# Nanobody substitutions against Cts2N

The target was Cts2N, a type VI secretion system protein from Enterobacteriaceae.

Target sequence: MIETVPDANDNAPVAVDIVAVSDSALTPTVQALTAAQWFNAKSQLLRDAPDGLRVWSLELVPGSRFVANENPLLGAQAEAILLFARYRSEGEHRLRLDNDNALHLLLMTDEAVLAP

Starting nanobody, numbered sequentially like the target: QVQLQESGGGLVQPGGSLRLSCTASESFRRIVIMGWYRQISGKERELVARIRIYFGETDYSDSVKGRFTITRDNTKNTVYLQMNSLKRGDTAVYYCNAWVARGSKLEEIWGQGTQVTVSS

All structures and binding changes here were computed predictions, not laboratory measurements.

## Y to H at position 54

Substituting Y to H at position 54, in CDR2, left predicted affinity essentially unchanged, and Y54 stayed. Tyrosine had rested against the target's V5, P6 and M108. The smaller histidine ring missed P6, apparently at little cost.

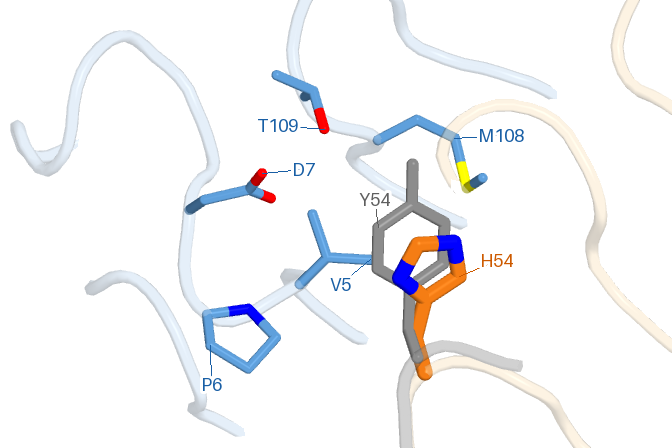
Y to H at position 54 near target V5, P6 and M108, with the old side chain gray, the new one orange and target residues blue. The close-ups each come from a single predicted structure, whose polar contacts are dashed; the description keeps to bonds found in a majority of the models.

## L to V at position 106

L to V at position 106, in CDR3, made no appreciable difference to predicted binding and was not kept. The shorter valine gave up the target's A115 but still reached V113 and P116, so a compact hydrophobic group seemed sufficient.

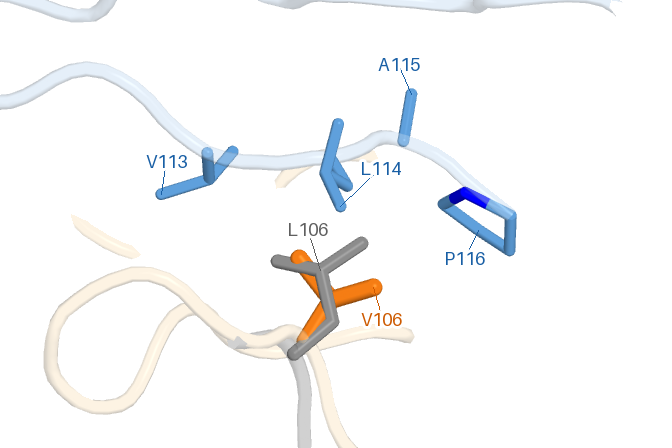
L to V at position 106, with target V113, A115 and P116.

## S to G at position 104

With S to G at position 104, in CDR3, predicted affinity rose, and this mutant became the best design so far. Glycine kept serine's backbone hydrogen bond with target L114 and added one to E111, although binder L106 lost P116. Having no side chain probably let the loop bend or settle closer.

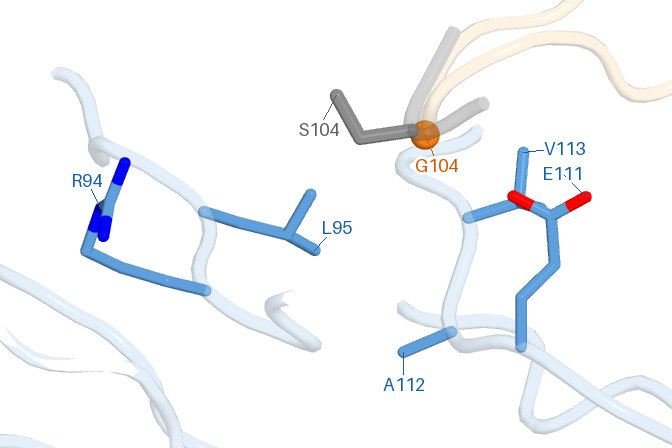
S to G at position 104, with target L95, E111 and V113.

## R to K at position 30

Predicted affinity held steady with R to K at position 30, in CDR1, and arginine was retained. Both residues are positively charged, and both only grazed the target's M108.

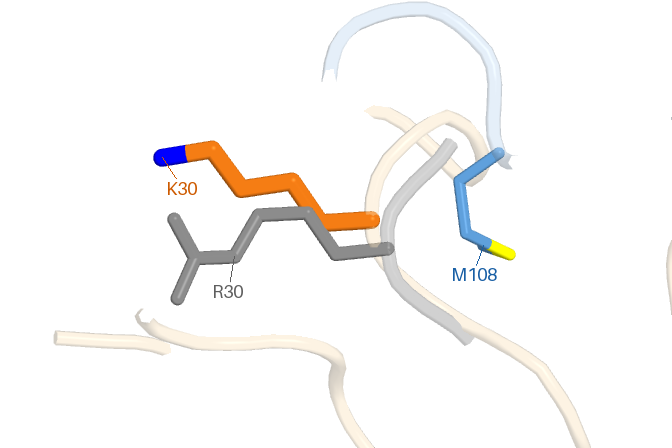
R to K at position 30, beside target M108.

## F to L at position 55

F to L at position 55, in CDR2, was predicted to weaken binding sharply and was discarded. Phenylalanine had lain along the target's E3, T4 and V5, whereas the mutant could not be placed reliably. A flat ring may cover this stretch better than a branched chain.

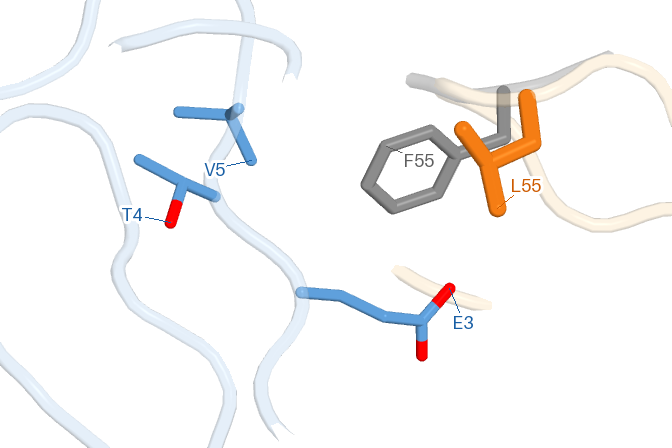
F to L at position 55, with target E3, T4 and V5.

## F to R at position 55, R to S at 102 and G to S at 103

This mutant combined F to R at position 55, R to S at 102 and G to S at 103. Predicted affinity fell, and none was kept. R55 traded the ring's packing for a salt bridge with target E3 and a hydrogen bond to the S64 backbone, but lay against the like-charged R65. In CDR3, S102 remained marginal and S103 gained a backbone hydrogen bond to target E111. Binder Y54 lost its hydrogen bond to T109. Losing the ring was a plausible cause, though the substitutions were not separated.

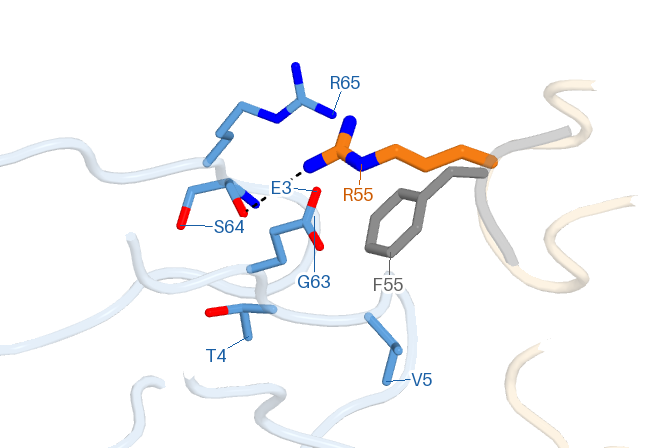
F to R at position 55, with target E3, S64 and R65.

## G to M at position 104

Predicted affinity dropped with G to M at position 104, so glycine stayed. Its backbone had bonded to target E111 and L114, while the methionine mutant had no dependable modelled position. The long side chain may have lacked room.

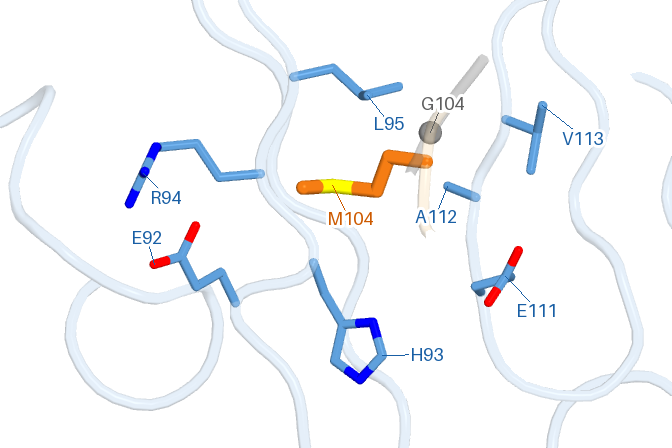
G to M at position 104, with target L95, E111 and V113.

## G to I at position 104

G to I at position 104 lowered predicted affinity steeply and was rejected. Again, no trustworthy arrangement replaced glycine's bonds to target E111 and L114. Isoleucine branches next to the backbone, which could restrict the loop even more than methionine.

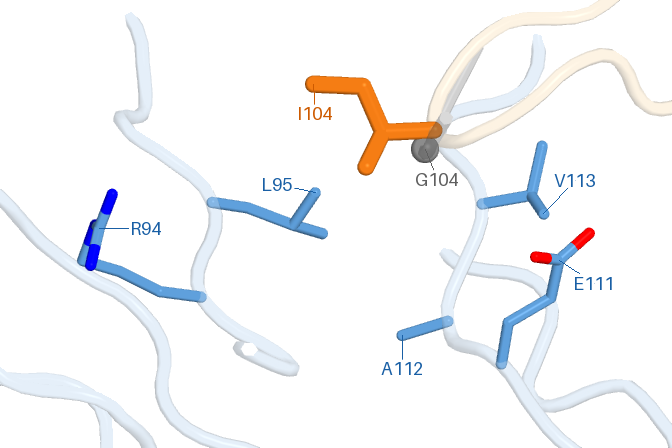
G to I at position 104, with target L95, E111 and V113.

## Y to H at position 54, with G104 present

On the G104 background, Y to H at position 54 was predicted to strengthen binding, giving a new best design so far. Histidine kept the target's V5 and M108 but lost P6 and tyrosine's hydrogen bond to T109. Binder G103 meanwhile gained a backbone hydrogen bond to E111. Since the same substitution had been neutral earlier, its benefit may have depended on how CDR3 sat.

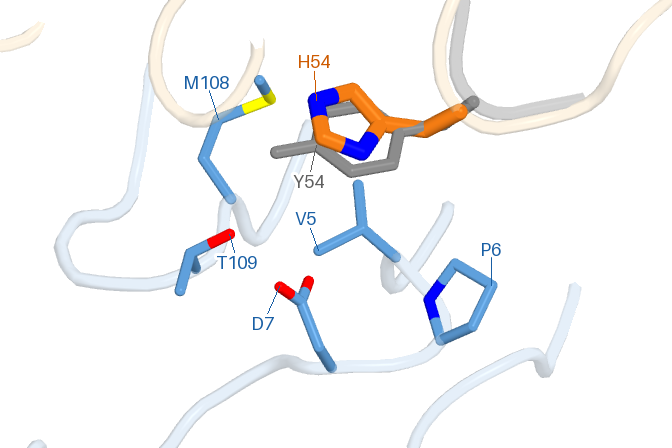
Y to H at position 54, with target V5, P6, M108 and T109.

## R to S at position 29

R to S at position 29, in CDR1, had little effect on predicted affinity and was not adopted. Serine still touched target T109 but lost the salt bridge with D110. That pairing seemed dispensable, as solvent-exposed salt bridges often are.

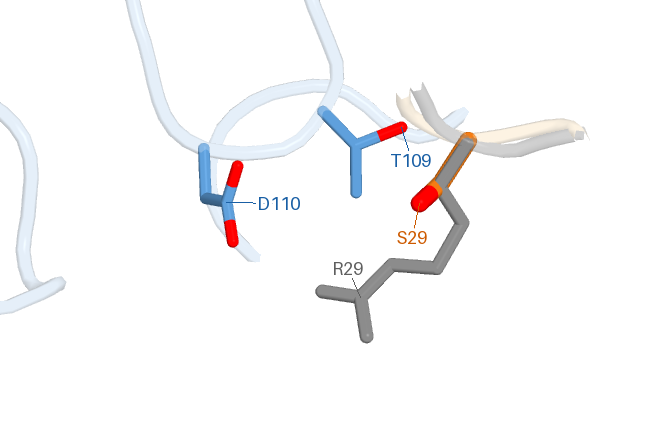
R to S at position 29, with target T109 and D110.

## G to P at position 103

A large fall in predicted affinity followed G to P at position 103, and glycine remained. The backbone hydrogen bond to target E111 disappeared, as did the neighboring G104's bonds to E111 and L114. Binder A101 took over contact with M108 from H54. Proline lacks a backbone NH and stiffens the chain, which probably disrupted this part of the loop.

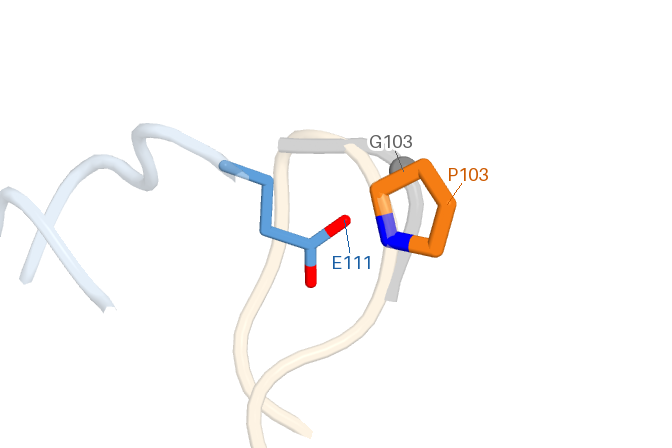
G to P at position 103, beside target E111.

## R to S at position 29, E to D at 57 and L to V at 106

Together, R to S at position 29, E to D at 57 and L to V at 106 raised predicted affinity, and all entered the best design so far. S29 kept target T109 without the D110 salt bridge, and the shorter D57, in CDR2, lost the salt bridge with R65. V106 held V113 and exchanged A115 for P116, which binder W99 now also touched. Binder H54 lost M108, and A101 lost V113.

Better packing around P116 may have helped, but no single substitution could be credited. Those at 29 and 106 had been neutral alone, and the one at 57 was never isolated.

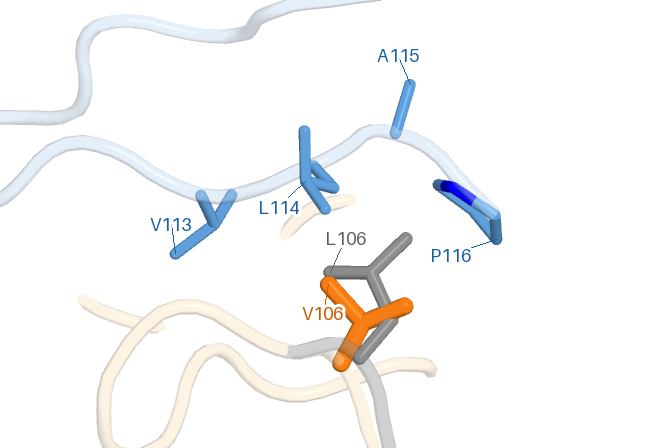
L to V at position 106, with target V113, A115 and P116.

## R to E at position 52

R to E at position 52, in CDR2, was predicted to weaken binding greatly and was dropped. Arginine had formed a salt bridge with target E3, despite lying near R65. Glutamate paired with R65 instead and faced E3 with a like charge. Binder F55 shifted from V5 toward R65, and S29 left T109, suggesting that repulsion had displaced the nanobody.

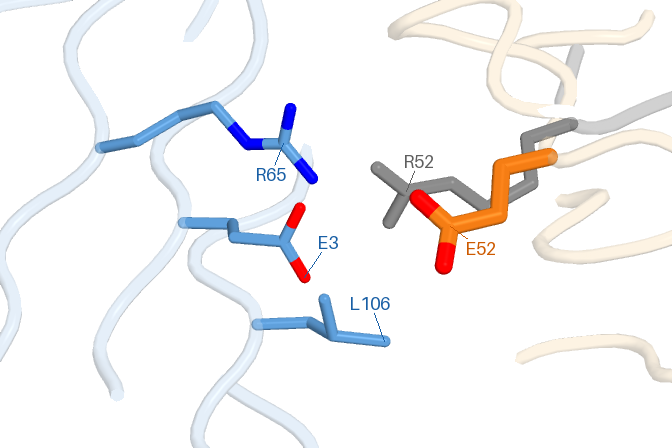
R to E at position 52, with target E3 and R65.

## G to S at position 104

Reverting G to S at position 104 cut predicted affinity heavily, so G104 stayed. Serine touched target L95 and kept the backbone bond with L114, but the bond to E111 vanished and binder S29 lost T109. Even a small side chain appeared to disturb the loop's fit.

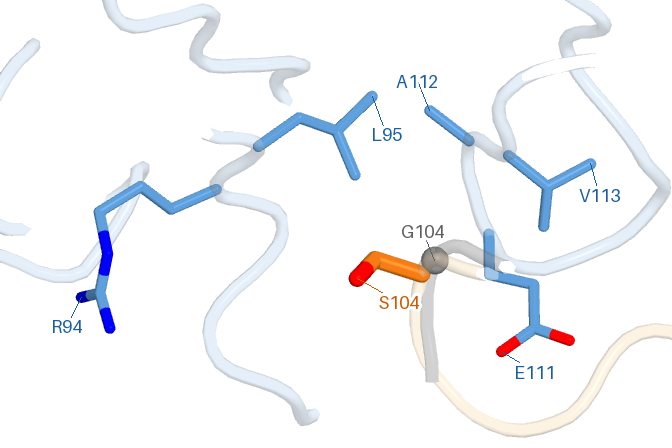
G to S at position 104, with target L95 and E111.

## S to T at position 29, I to K at 33 and R to S at 52

Combining S to T at position 29, I to K at 33 and R to S at 52 left predicted affinity about level, and none was carried forward. T29 still met target T109, K33 made no lasting contact, and S52 lost the E3 salt bridge. Binder F55 moved from T4 and V5 toward G63 and R65, D57 paired with R65, and G103 lost its bond to E111. The new contacts may have offset the losses, so the E3 salt bridge did not appear essential in this combination.

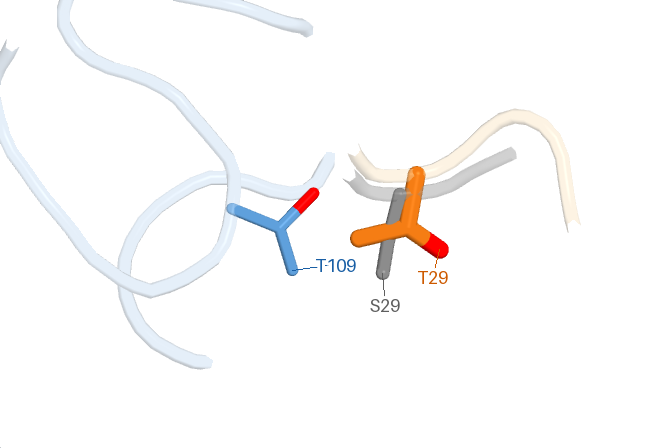
S to T at position 29, beside target T109.

## I to F at position 33

Predicted binding weakened with I to F at position 33, beside the CDR1 contact residue V32, and isoleucine was kept. It had only brushed target P116, and phenylalanine found no consistent partner, so direct contacts explained little. The ring may have acted indirectly, since binder F55 left T4 and V5 for G63 and S29 lost T109.

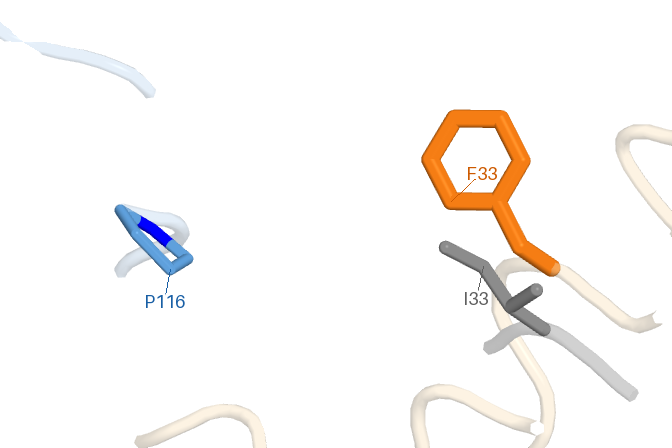
I to F at position 33, near target P116.

## V to F at position 32

V to F at position 32, in CDR1, reduced predicted affinity and was set aside. Valine had sat against the target's hydrophobic L106 and M108. Phenylalanine kept L106 but met E3 in place of M108, while binder F55 slid from T4 and V5 toward G63 and R65. The ring was probably too bulky for this patch.

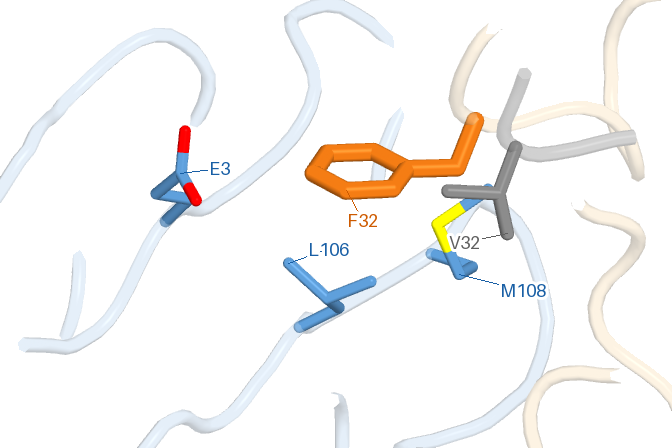
V to F at position 32, with target E3, L106 and M108.

## V to I at position 32

Predicted affinity rose with V to I at position 32, making this the best design so far. Isoleucine retained target L106 and M108 and also reached P116, while binder A101 regained V113. The extra carbon seemed to fill the patch without crowding it, outweighing the loss of G104's backbone bond with target L114.

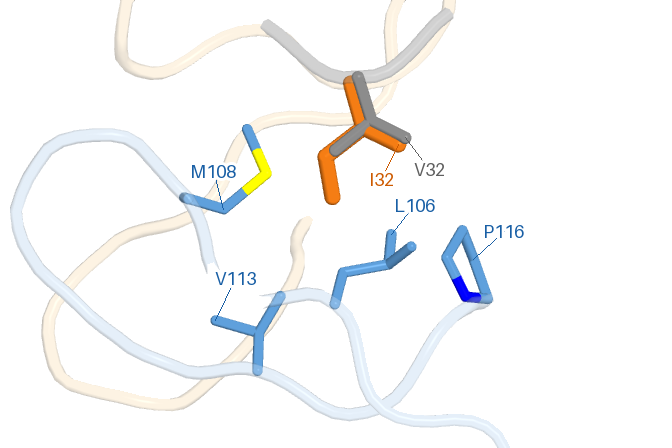
V to I at position 32, with target L106, M108 and P116.

## F to L at position 55, with I32 present

In this background, F to L at position 55 was again predicted to weaken binding severely, and F55 stayed. Without the ring along target E3, T4 and V5, no credible placement emerged. The intervening substitutions had apparently not eased reliance on it.

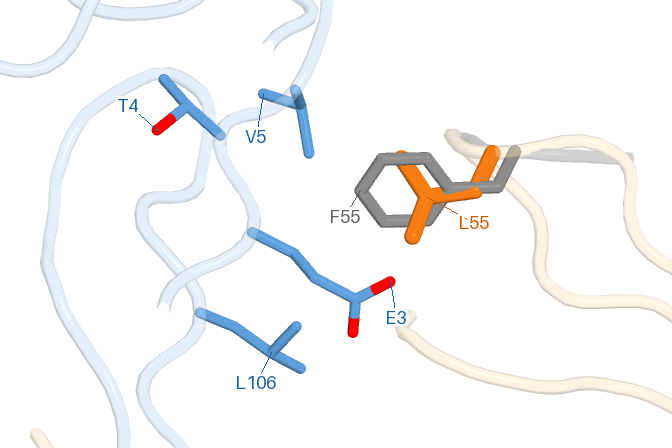
F to L at position 55, with target E3, T4 and V5.

## The resulting design

The best design overall carried S29, I32, H54, D57, G104 and V106. It had a confidently modelled interface and was predicted to bind far more strongly than the starting nanobody.

Final sequence: QVQLQESGGGLVQPGGSLRLSCTASESFSRIIIMGWYRQISGKERELVARIRIHFGDTDYSDSVKGRFTITRDNTKNTVYLQMNSLKRGDTAVYYCNAWVARGGKVEEIWGQGTQVTVSS

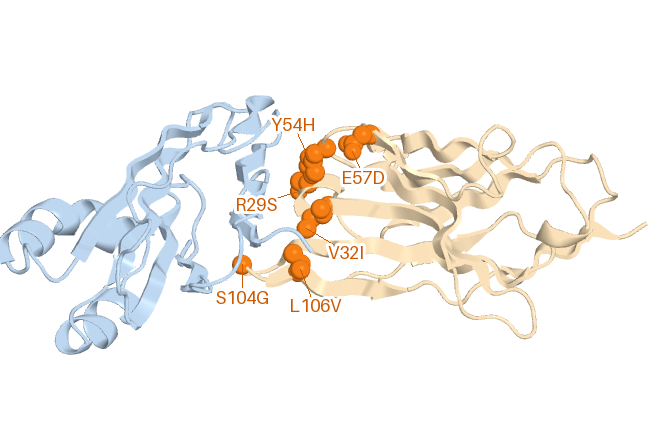
The whole final complex, with the target pale blue, the binder pale orange and side chains that differ from the start as orange spheres.

## What Cts2N wants from a binder

The predictions favored hydrophobic coverage of the target's L106, M108, V113 and P116. Isoleucine suited binder position 32 better than valine or phenylalanine, with W99, A101 and V106 covering the rest of this surface. Along target E3 to V5, they favored phenylalanine at binder position 55, with histidine at 54 against V5 and arginine at 52 opposite E3.

At target E111, they favored a close approach by the CDR3 backbone through G103 and G104, joined in the final model by a salt bridge from binder R30. Position 29, against target T109, tolerated either arginine or serine.

The predictions argued against any tested side chain at binder position 104, proline at 103, a negative charge at 52, leucine at 55, and phenylalanine at 32 or 33.